Researcher: A leucine on one of the target's late helices sits amid the starting binder's aromatic side chains. The target is a glyoxalase/fosfomycin resistance/dioxygenase domain-containing protein from Cystobacterineae.

Target sequence: MKSDTSIPLLPCVELAPTLEFYALLGFEVTYQQRSPNPYAATQREGAQLHFFGLKGLDPLKAFSSCLIIVDEVEELHARFLAALRKAYGRTPVRGLPRMTRMRKGQTRFTLTDPSGNALMFIRRDEPSGYGDDENTPTSILGKALKTARRLRDFKADDAAAAKVLDAALKKPDAGTEQEREQALAERAELAVALGEVPDPASP

Starting minibinder, 84 residues: MKITVTLYMQMVPVKRRGGKIPRLERSPIQKAVLELESEEELKEFLKQGVKVKKLGDDYYMLTFRAKYKDLDVYIIVFVFVERS

Backbone model:
């Protein structure tokens, strides 16, 4: 069983009602904290979902989503459907929460939780897109990412790498969304390396 | 006034003293979009970070603490602001 895949992180308006909802679907809380910020980790049959409290979300306007790869998507849908019908008396098809139907032959379904997060459950046999293109980048973000990686790898200059990425990330339309996400992933690693994160010893 | 806020959220592992590296593999980046009505609402939103850093005029980083098993990890939220 492959249980070392990605771990989605989802914002939520209120942690406790969110955890109650996912408990209906079989997700058990494995860790919970209130301070310094509301956060919980949950799991169900090897699949993990992590939540953090973020006020100011409008659940009707939130556009957060994640992909969850499962082996037996039709069986999972049927189990979720049964649990939701038991809890709500009917299948919630609009509003929050809600879940899409699965027609015969479909390989995925979407659950929208009370905070407006869209969880797409996808059968494992779908191809994973792994585009590691080593061609010369033409975009501002692509060039910045290449430069930042060289600064990290050859000069060990994390501060300069962060500056290069920030200059590109500030610009609208500096590259594709995929390039933006790659640059932000690199920038997040630099934030940890540069100590731009909370002191773990301080409450 | 209309303030559109785009968030990119991820978890990042923490290196511990003693050479241990967290085994949190990858948190995919999650994206969200908010609408705020004022600069005051934006200020209150940004204060939620355990640590907040301004990286540009319309570009901020909020960081939060999290855990994976017994290992510390960080939640990092990049915030991009558009005003119209």
């Amino acid at each position: 069983m492959k249980s070392d895949t990605s771990i989605p992180l989802l914002p939520c308006v209120e942690l406790a009602p969110t955890l109650e909802f996912y408990a209906l679907l079989g997700f058990e809380v494995t860790y919970q904290q209130r301070s310094p910020n509301p956060y919980a980790a949950t799991q169900r049959e090897g699949a993990q979902l992590h939540f953090f409290g973020l006020k100011g979300l409008d659940p009707l306007k939130a556009f957060s989503s994640c992909l969850i790869i499962v082996d037996e998507v039709e069986e999972l849908h049927a189990r979720f459907l049964a649990a939701l019908r038991k809890a709500y008396g009917r299948t919630p098809v609009r509003g929050l929460p809600r879940m899409t139907r699965m027609r015969k032959g479909q390989t995925r379904f979407t659950l929208t939780d009370p905070s407006g997060n869209a969880l797409m459950f996808i059968r494992r046999d779908e191809p994973s897109g792994y585009g590691d293109d080593e061609n010369t980048p033409t975009s501002i973000l692509g060039k910045a990412l290449k430069t930042a990686r060289r600064l990290r790898d050859f000069k060990a200059d994390d501060a300069a790498a962060a500056k290069v990425l920030d200059a590109a990330l500030k610009k609208p339309d500096a590259g594709t969304e995929q390039e933006r996400e790659q640059a932000l992933a690199e920038r997040a690693e630099l934030a940890v390396a540069l100590g731009e994160v909370p002191d773990p010893a301080s409450p | 006034m209309k303030i559109t806020v785009t968030l990119y959220m991820q978890m990042v592992p923490v290196k511990r003293r003693g050479g241990k590296i967290p085994r949190l593999e990858r948190s995919p980046i999650q994206k969200a979009v908010l609408e705020l009505e004022s600069e005051e609402e934006l200020k209150e939103f940004l204060k939620q970070g355990v640590k907040v850093k301004k990286l540009g005029d319309d570009y901020y980083m909020l960081t939060f603490r999290a855990k994976y098993k017994d290992l510390d990890v960080y939640i990092i939220v990049f915030v991009f602001v558009e005003r119209s």

Modeller: That is target Leu184. All structures and outcomes here are computed, not measured. Each round mutates the binder's current lead, and the partners named for its residues belong to the target.

Researcher: Val12, on strand 1, touches Ala188, Glu189 and Val192. Tyr68, on strand 5, touches Ile7 and hydrogen-bonds to Gln48. Is V12I/Y68Q tolerated without losing affinity?

Modeller: Yes, predicted affinity even improves, making this the current lead. Ile12 keeps the same partners, perhaps filling the space better, while Gln68 meets Tyr31 and hydrogen-bonds to Tyr39. Either mutation could be responsible.

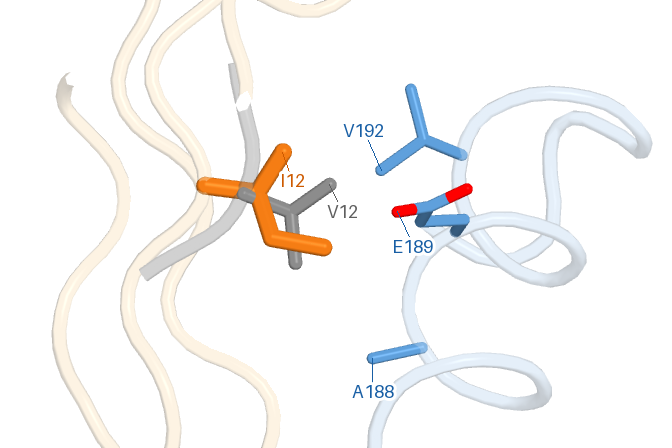
V12I beside target Ala188, Glu189 and Val192, with the old side chain gray, the new one orange and target residues blue. Here and below, any dashes link polar atoms that lie close in one sampled model; some don't hold up in repeat predictions, and the text doesn't count them.

Researcher: Loop residue Arg26 forms a salt bridge with Glu189. Lys53, on strand 4, forms one with Glu196, near Arg187. How does R26L/K53R change affinity?

Modeller: The prediction lowers it, so the lead stays. Arg53 keeps its bridge, but Leu26 finds no stable partner. The lost charge pair is the likelier cost.

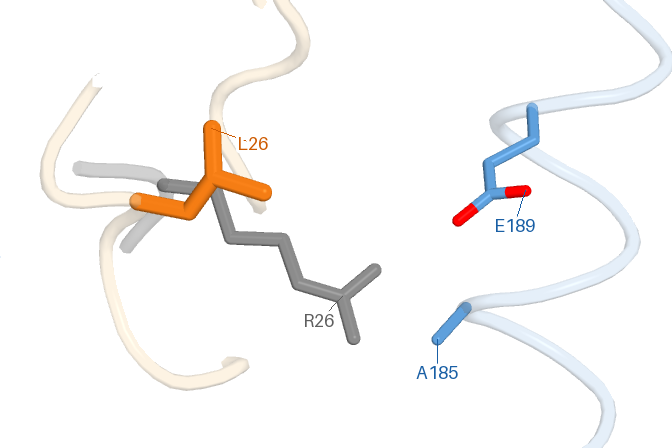
R26L with target Ala185 and Glu189.

Researcher: Loop residue Ser27 grazes Ile7 and Leu9, and Tyr74, on strand 6, rests on Val192 and Val197. Is S27R/Y74L tighter, looser or the same?

Modeller: Much looser, as modelled, and no reliable binding arrangement emerges. Leucine may cover those valines less well than a ring, though Arg27 could also interfere.

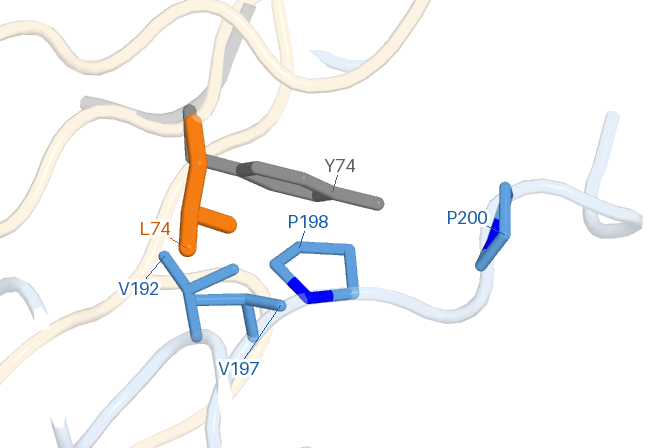
Y74L laid onto the earlier pose, with target Val192, Val197, Pro198 and Pro200.

Researcher: Loop residue Pro28 touches Ser6, and Val50, on strand 4, touches Pro36 and Pro198. Is P28T/V50Y tolerated?

Modeller: No, predicted affinity drops. Thr28 gains a backbone hydrogen bond with Ile7, and Tyr50 keeps both prolines. However, binder Thr63 loses its bond to the Glu196 backbone, which may contribute.

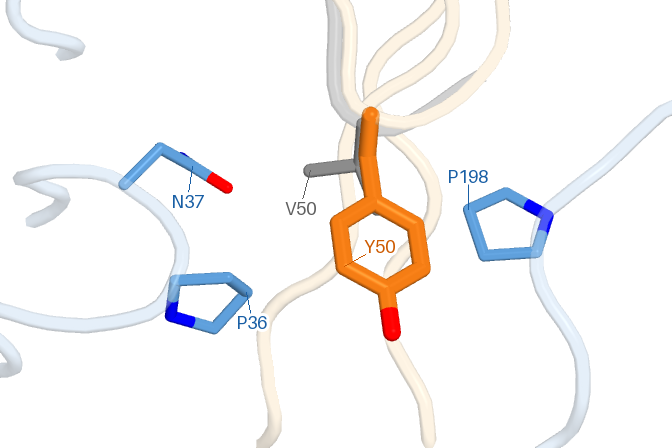
V50Y with target Pro36, Asn37 and Pro198.

Researcher: Ile21, on strand 2, contacts Val192, and Val77, on strand 6, contacts Phe52. What does I21R/V77Y do to affinity?

Modeller: It is predicted to rise, and both mutations join the current lead. Neither new residue touches the target consistently. Binder Ile76 picks up Val197, but the contacts don't really explain the gain.

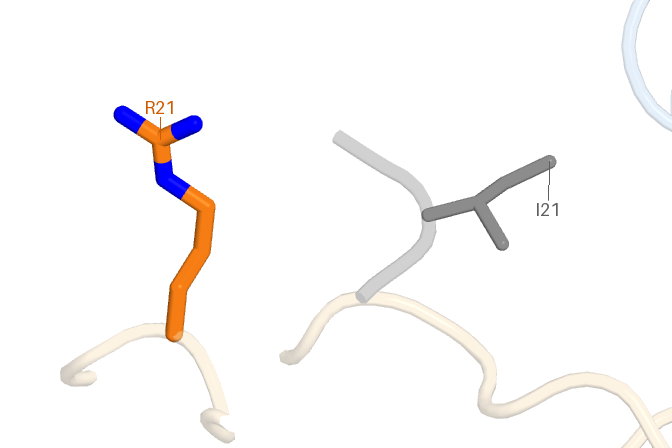
I21R, with the old binder laid onto the new pose and no target residue close enough to draw.

Researcher: Leu55, on strand 4, lies against Asp166. Phe78, on strand 6, covers Leu184, Arg187 and Ala188. What is the verdict on L55E/F78M?

Modeller: Far looser in the prediction, without a dependable pose. Glu55 would bring negative charge beside an aspartate, and methionine lacks the ring's broad face. Either could hurt.

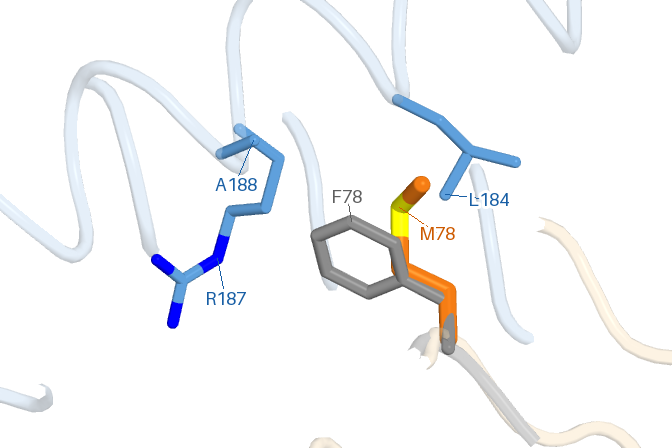
F78M laid onto the earlier pose, with target Leu184, Arg187 and Ala188.

Researcher: Lys31, on strand 3, pairs with Glu177. Tyr59, on strand 5, hydrogen-bonds to Asp166 and contacts Leu169 and Lys170. Does affinity survive K31N/Y59E?

Modeller: No, the computed loss is large. The binder shifts, Asn31 only brushes Glu177, and Glu59 keeps just Lys170. Binder Tyr8 also loses Glu177. The missing salt bridge and reduced nonpolar cover probably both matter.

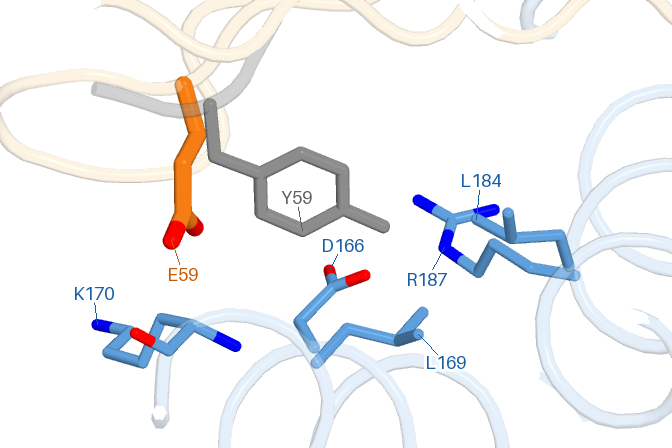
Y59E with target Asp166, Leu169, Lys170, Leu184 and Arg187.

Researcher: Lys51, on strand 4, hydrogen-bonds to the backbone of Gly195 and Val197. Thr63, on strand 5, bonds to that of Glu196 and touches Val197. How does K51S/T63I affect affinity?

Modeller: It is expected to fall. Both new residues touch Pro198, but those hydrogen bonds vanish. This target loop seems to need polar partners for its backbone.

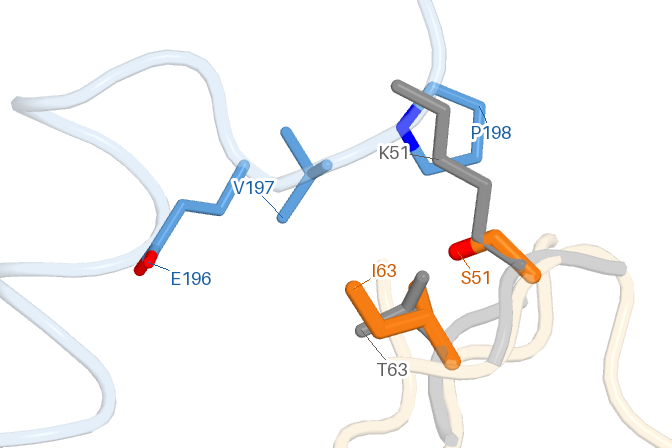
T63I and K51S, with the old binder laid onto the new pose, beside target Glu196, Val197 and Pro198.

Researcher: Tyr8, on strand 1, hydrogen-bonds to Glu177 and lies along Arg180, Glu181 and Leu184. Leu55 touches Asp166. Tighter, looser or the same for Y8D/L55Q?

Modeller: Much looser, by prediction. Asp8 bridges to Arg180 and keeps Leu184, while Gln55 hydrogen-bonds to Asp166 and Lys170. These polar links apparently cannot replace the ring's and the leucine's packing.

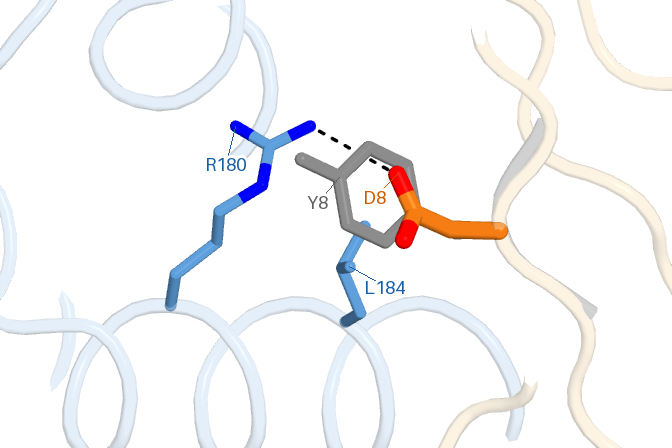
Y8D, with the old binder laid onto the new pose, beside target Arg180 and Leu184.

Researcher: Ile12 sits on Ala188 and Val192, and Met61, on strand 5, on Ala191 and Glu196. Is I12V/M61K tolerated?

Modeller: No, modelled affinity falls sharply, with no trustworthy pose. Valine served in the starting design, so suspicion falls more on Lys61, a charge placed against Ala191 and near Arg187.

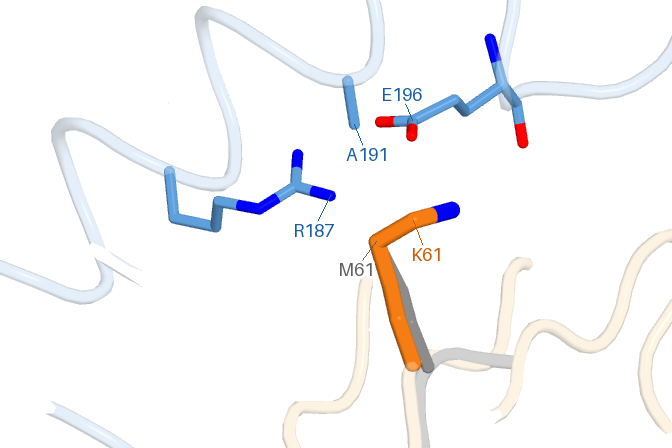
M61K laid onto the earlier pose, with target Arg187, Ala191 and Glu196.

Researcher: Pro22, on strand 2, has no regular partner. Tyr59 still meets Asp166, Leu169 and Lys170. How does P22R/Y59L change affinity?

Modeller: The prediction raises it, and this becomes the current lead. The binder shifts, and Leu59 keeps Leu169 and Lys170 without the Asp166 bond. Arg22 has no lasting contact, but binder Arg23 gains a bridge to Glu189. Given the glutamate result, nonpolar packing may be what position 59 needs, though neither mutation is isolated.

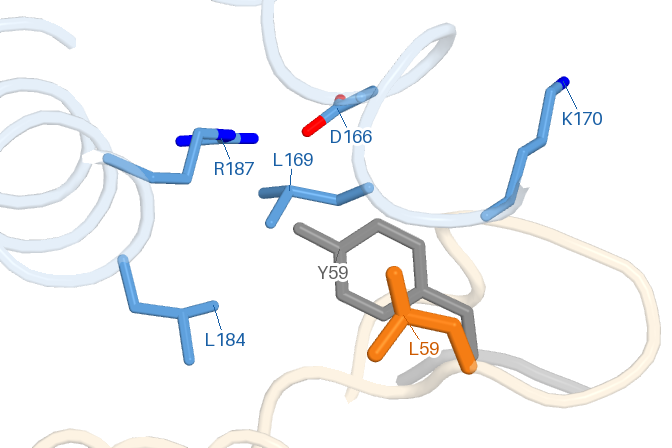
Y59L with target Asp166, Leu169, Lys170, Leu184 and Arg187.

Researcher: Phe64, on strand 5, skims Pro198, and Phe80, on strand 6, presses on Leu184. Your verdict on F64S/F80L?

Modeller: Far looser, as computed. Ser64 still skims Pro198, but Leu80 loses Leu184 and the binder moves. Leucine may lack the reach, and removing Phe64 could unsettle the binder's fold.

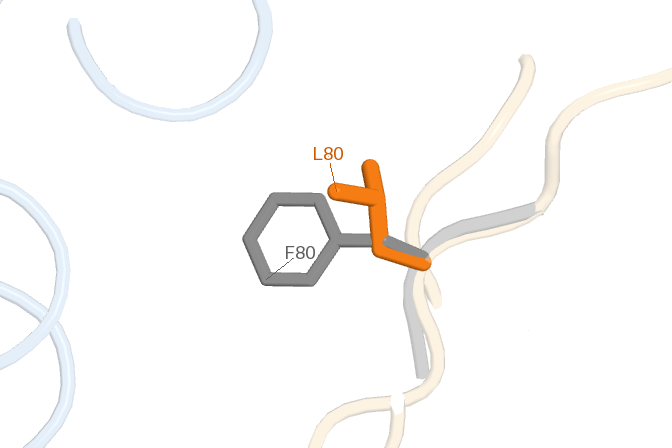
F80L, with the old binder laid onto the new pose and no target residue close enough to draw.

Researcher: Thr63 still bonds to the Glu196 backbone, and Phe80 touches Leu184. Is T63I/F80R tolerated?

Modeller: No, predicted affinity drops steeply and the pose moves. Ile63 touches Val197 and Pro198 but cannot make that bond. Arg80 leaves Leu184 and sits near Arg180, where like charges probably repel.

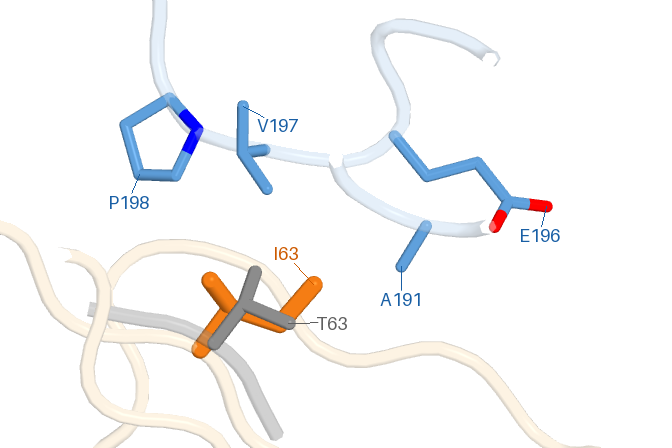
T63I, with the old binder laid onto the new pose, beside target Ala191, Glu196, Val197 and Pro198.

Researcher: Gln10, on strand 1, touches Ala185. Arg23, on strand 2, pairs with Glu189 but lies near Arg152. What does Q10I/R23Y do to affinity?

Modeller: Predicted affinity is about unchanged, so the lead stays. Ile10 meets Leu184 and Ala188, and Tyr23 meets Val192. New packing and relief from repulsion may offset the lost bridge.

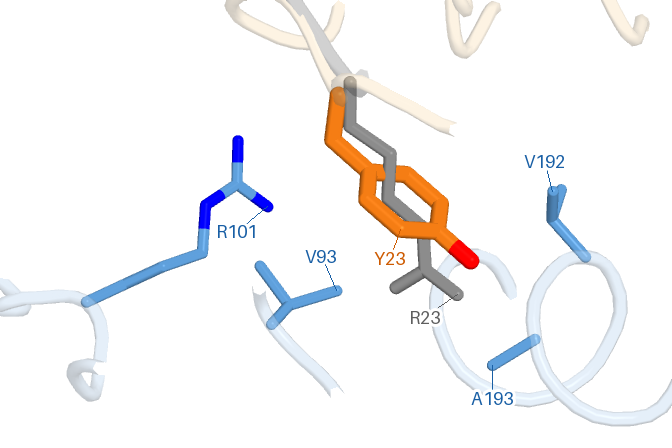
R23Y, with the old binder laid onto the new pose, beside target Val93, Arg101, Val192 and Ala193.

Researcher: Arg16, on strand 1, hardly reaches Pro200, and Leu55 lies against Asp166. Is R16V/L55Q tighter, looser or the same?

Modeller: Much looser in the model, which finds no convincing pose. Every polar replacement of Leu55 accompanies a large predicted loss, suggesting that its nonpolar bulk matters, although each comes with a second mutation.

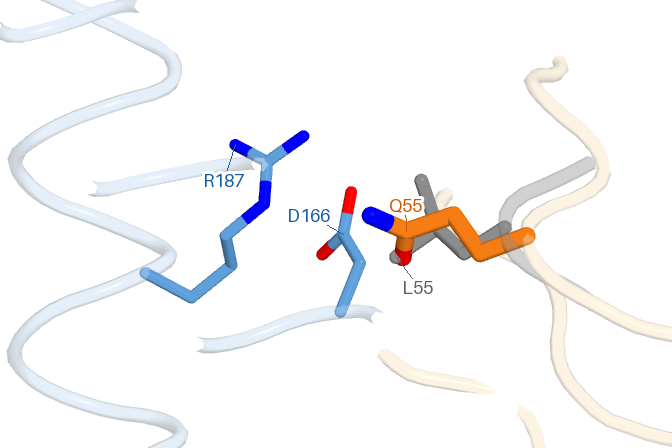
L55Q laid onto the earlier pose, with target Asp166 and Arg187.

Researcher: Ile12 contacts Ala188 and Val192, while Arg21 has no steady partner. Is I12V/R21K tolerated?

Modeller: No, predicted affinity declines. Val12 keeps both partners and Lys21 gains none, but the binder shifts. Its Arg23 loses Glu189 and its Arg26 loses Ala185. Isoleucine's extra carbon may help seat the binder.

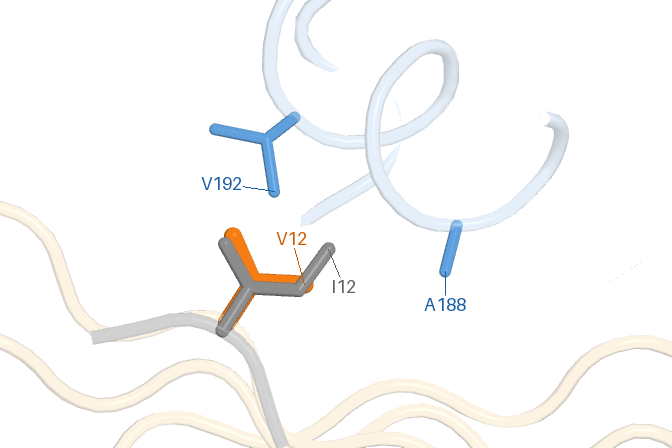
I12V, with the old binder laid onto the new pose, beside target Ala188 and Val192.

Researcher: Which design is best overall?

Modeller: The round 11 design, carrying V12I/I21R/P22R/Y59L/Y68Q/V77Y. It is predicted to bind far better than the start, with a confidently modelled interface.

Final sequence: MKITVTLYMQMIPVKRRGGKRRRLERSPIQKAVLELESEEELKEFLKQGVKVKKLGDDLYMLTFRAKQKDLDVYIIYFVFVERS

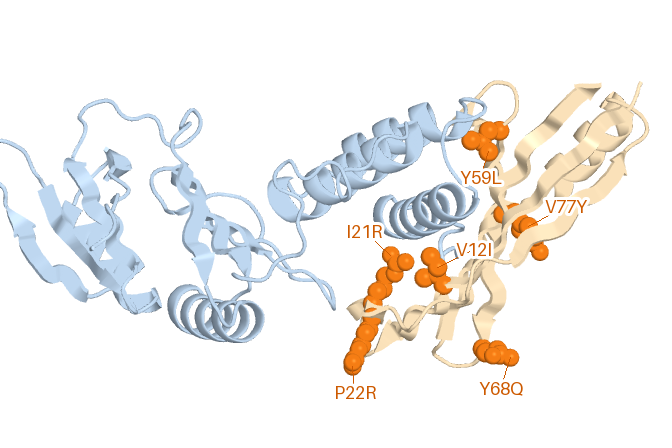
The final complex, with the target pale blue, the binder pale orange and side chains that differ from the start as orange spheres.

Researcher: What does this target want from a binder?

Modeller: Paired mutations leave individual credit uncertain, but the predictions favor nonpolar cover along the target helix from Leu184 to Val192. On the binder, that means aromatic Tyr8, Tyr74, Phe78 and Phe80, alongside Ile12 and Met61. They also favor leucines at binder positions 55 and 59, against the target's Asp166, Leu169 and Lys170.

Around that patch, they favor binder Lys31, Arg26 and Lys53 pairing with target Glu177, Glu189 and Glu196, respectively, and binder Lys51 and Thr63 bonding to the target loop's backbone. They disfavor shrinking those four rings, adding charge at binder positions 59, 61 or 80, making position 55 polar, and trading the bonds to that backbone for packing.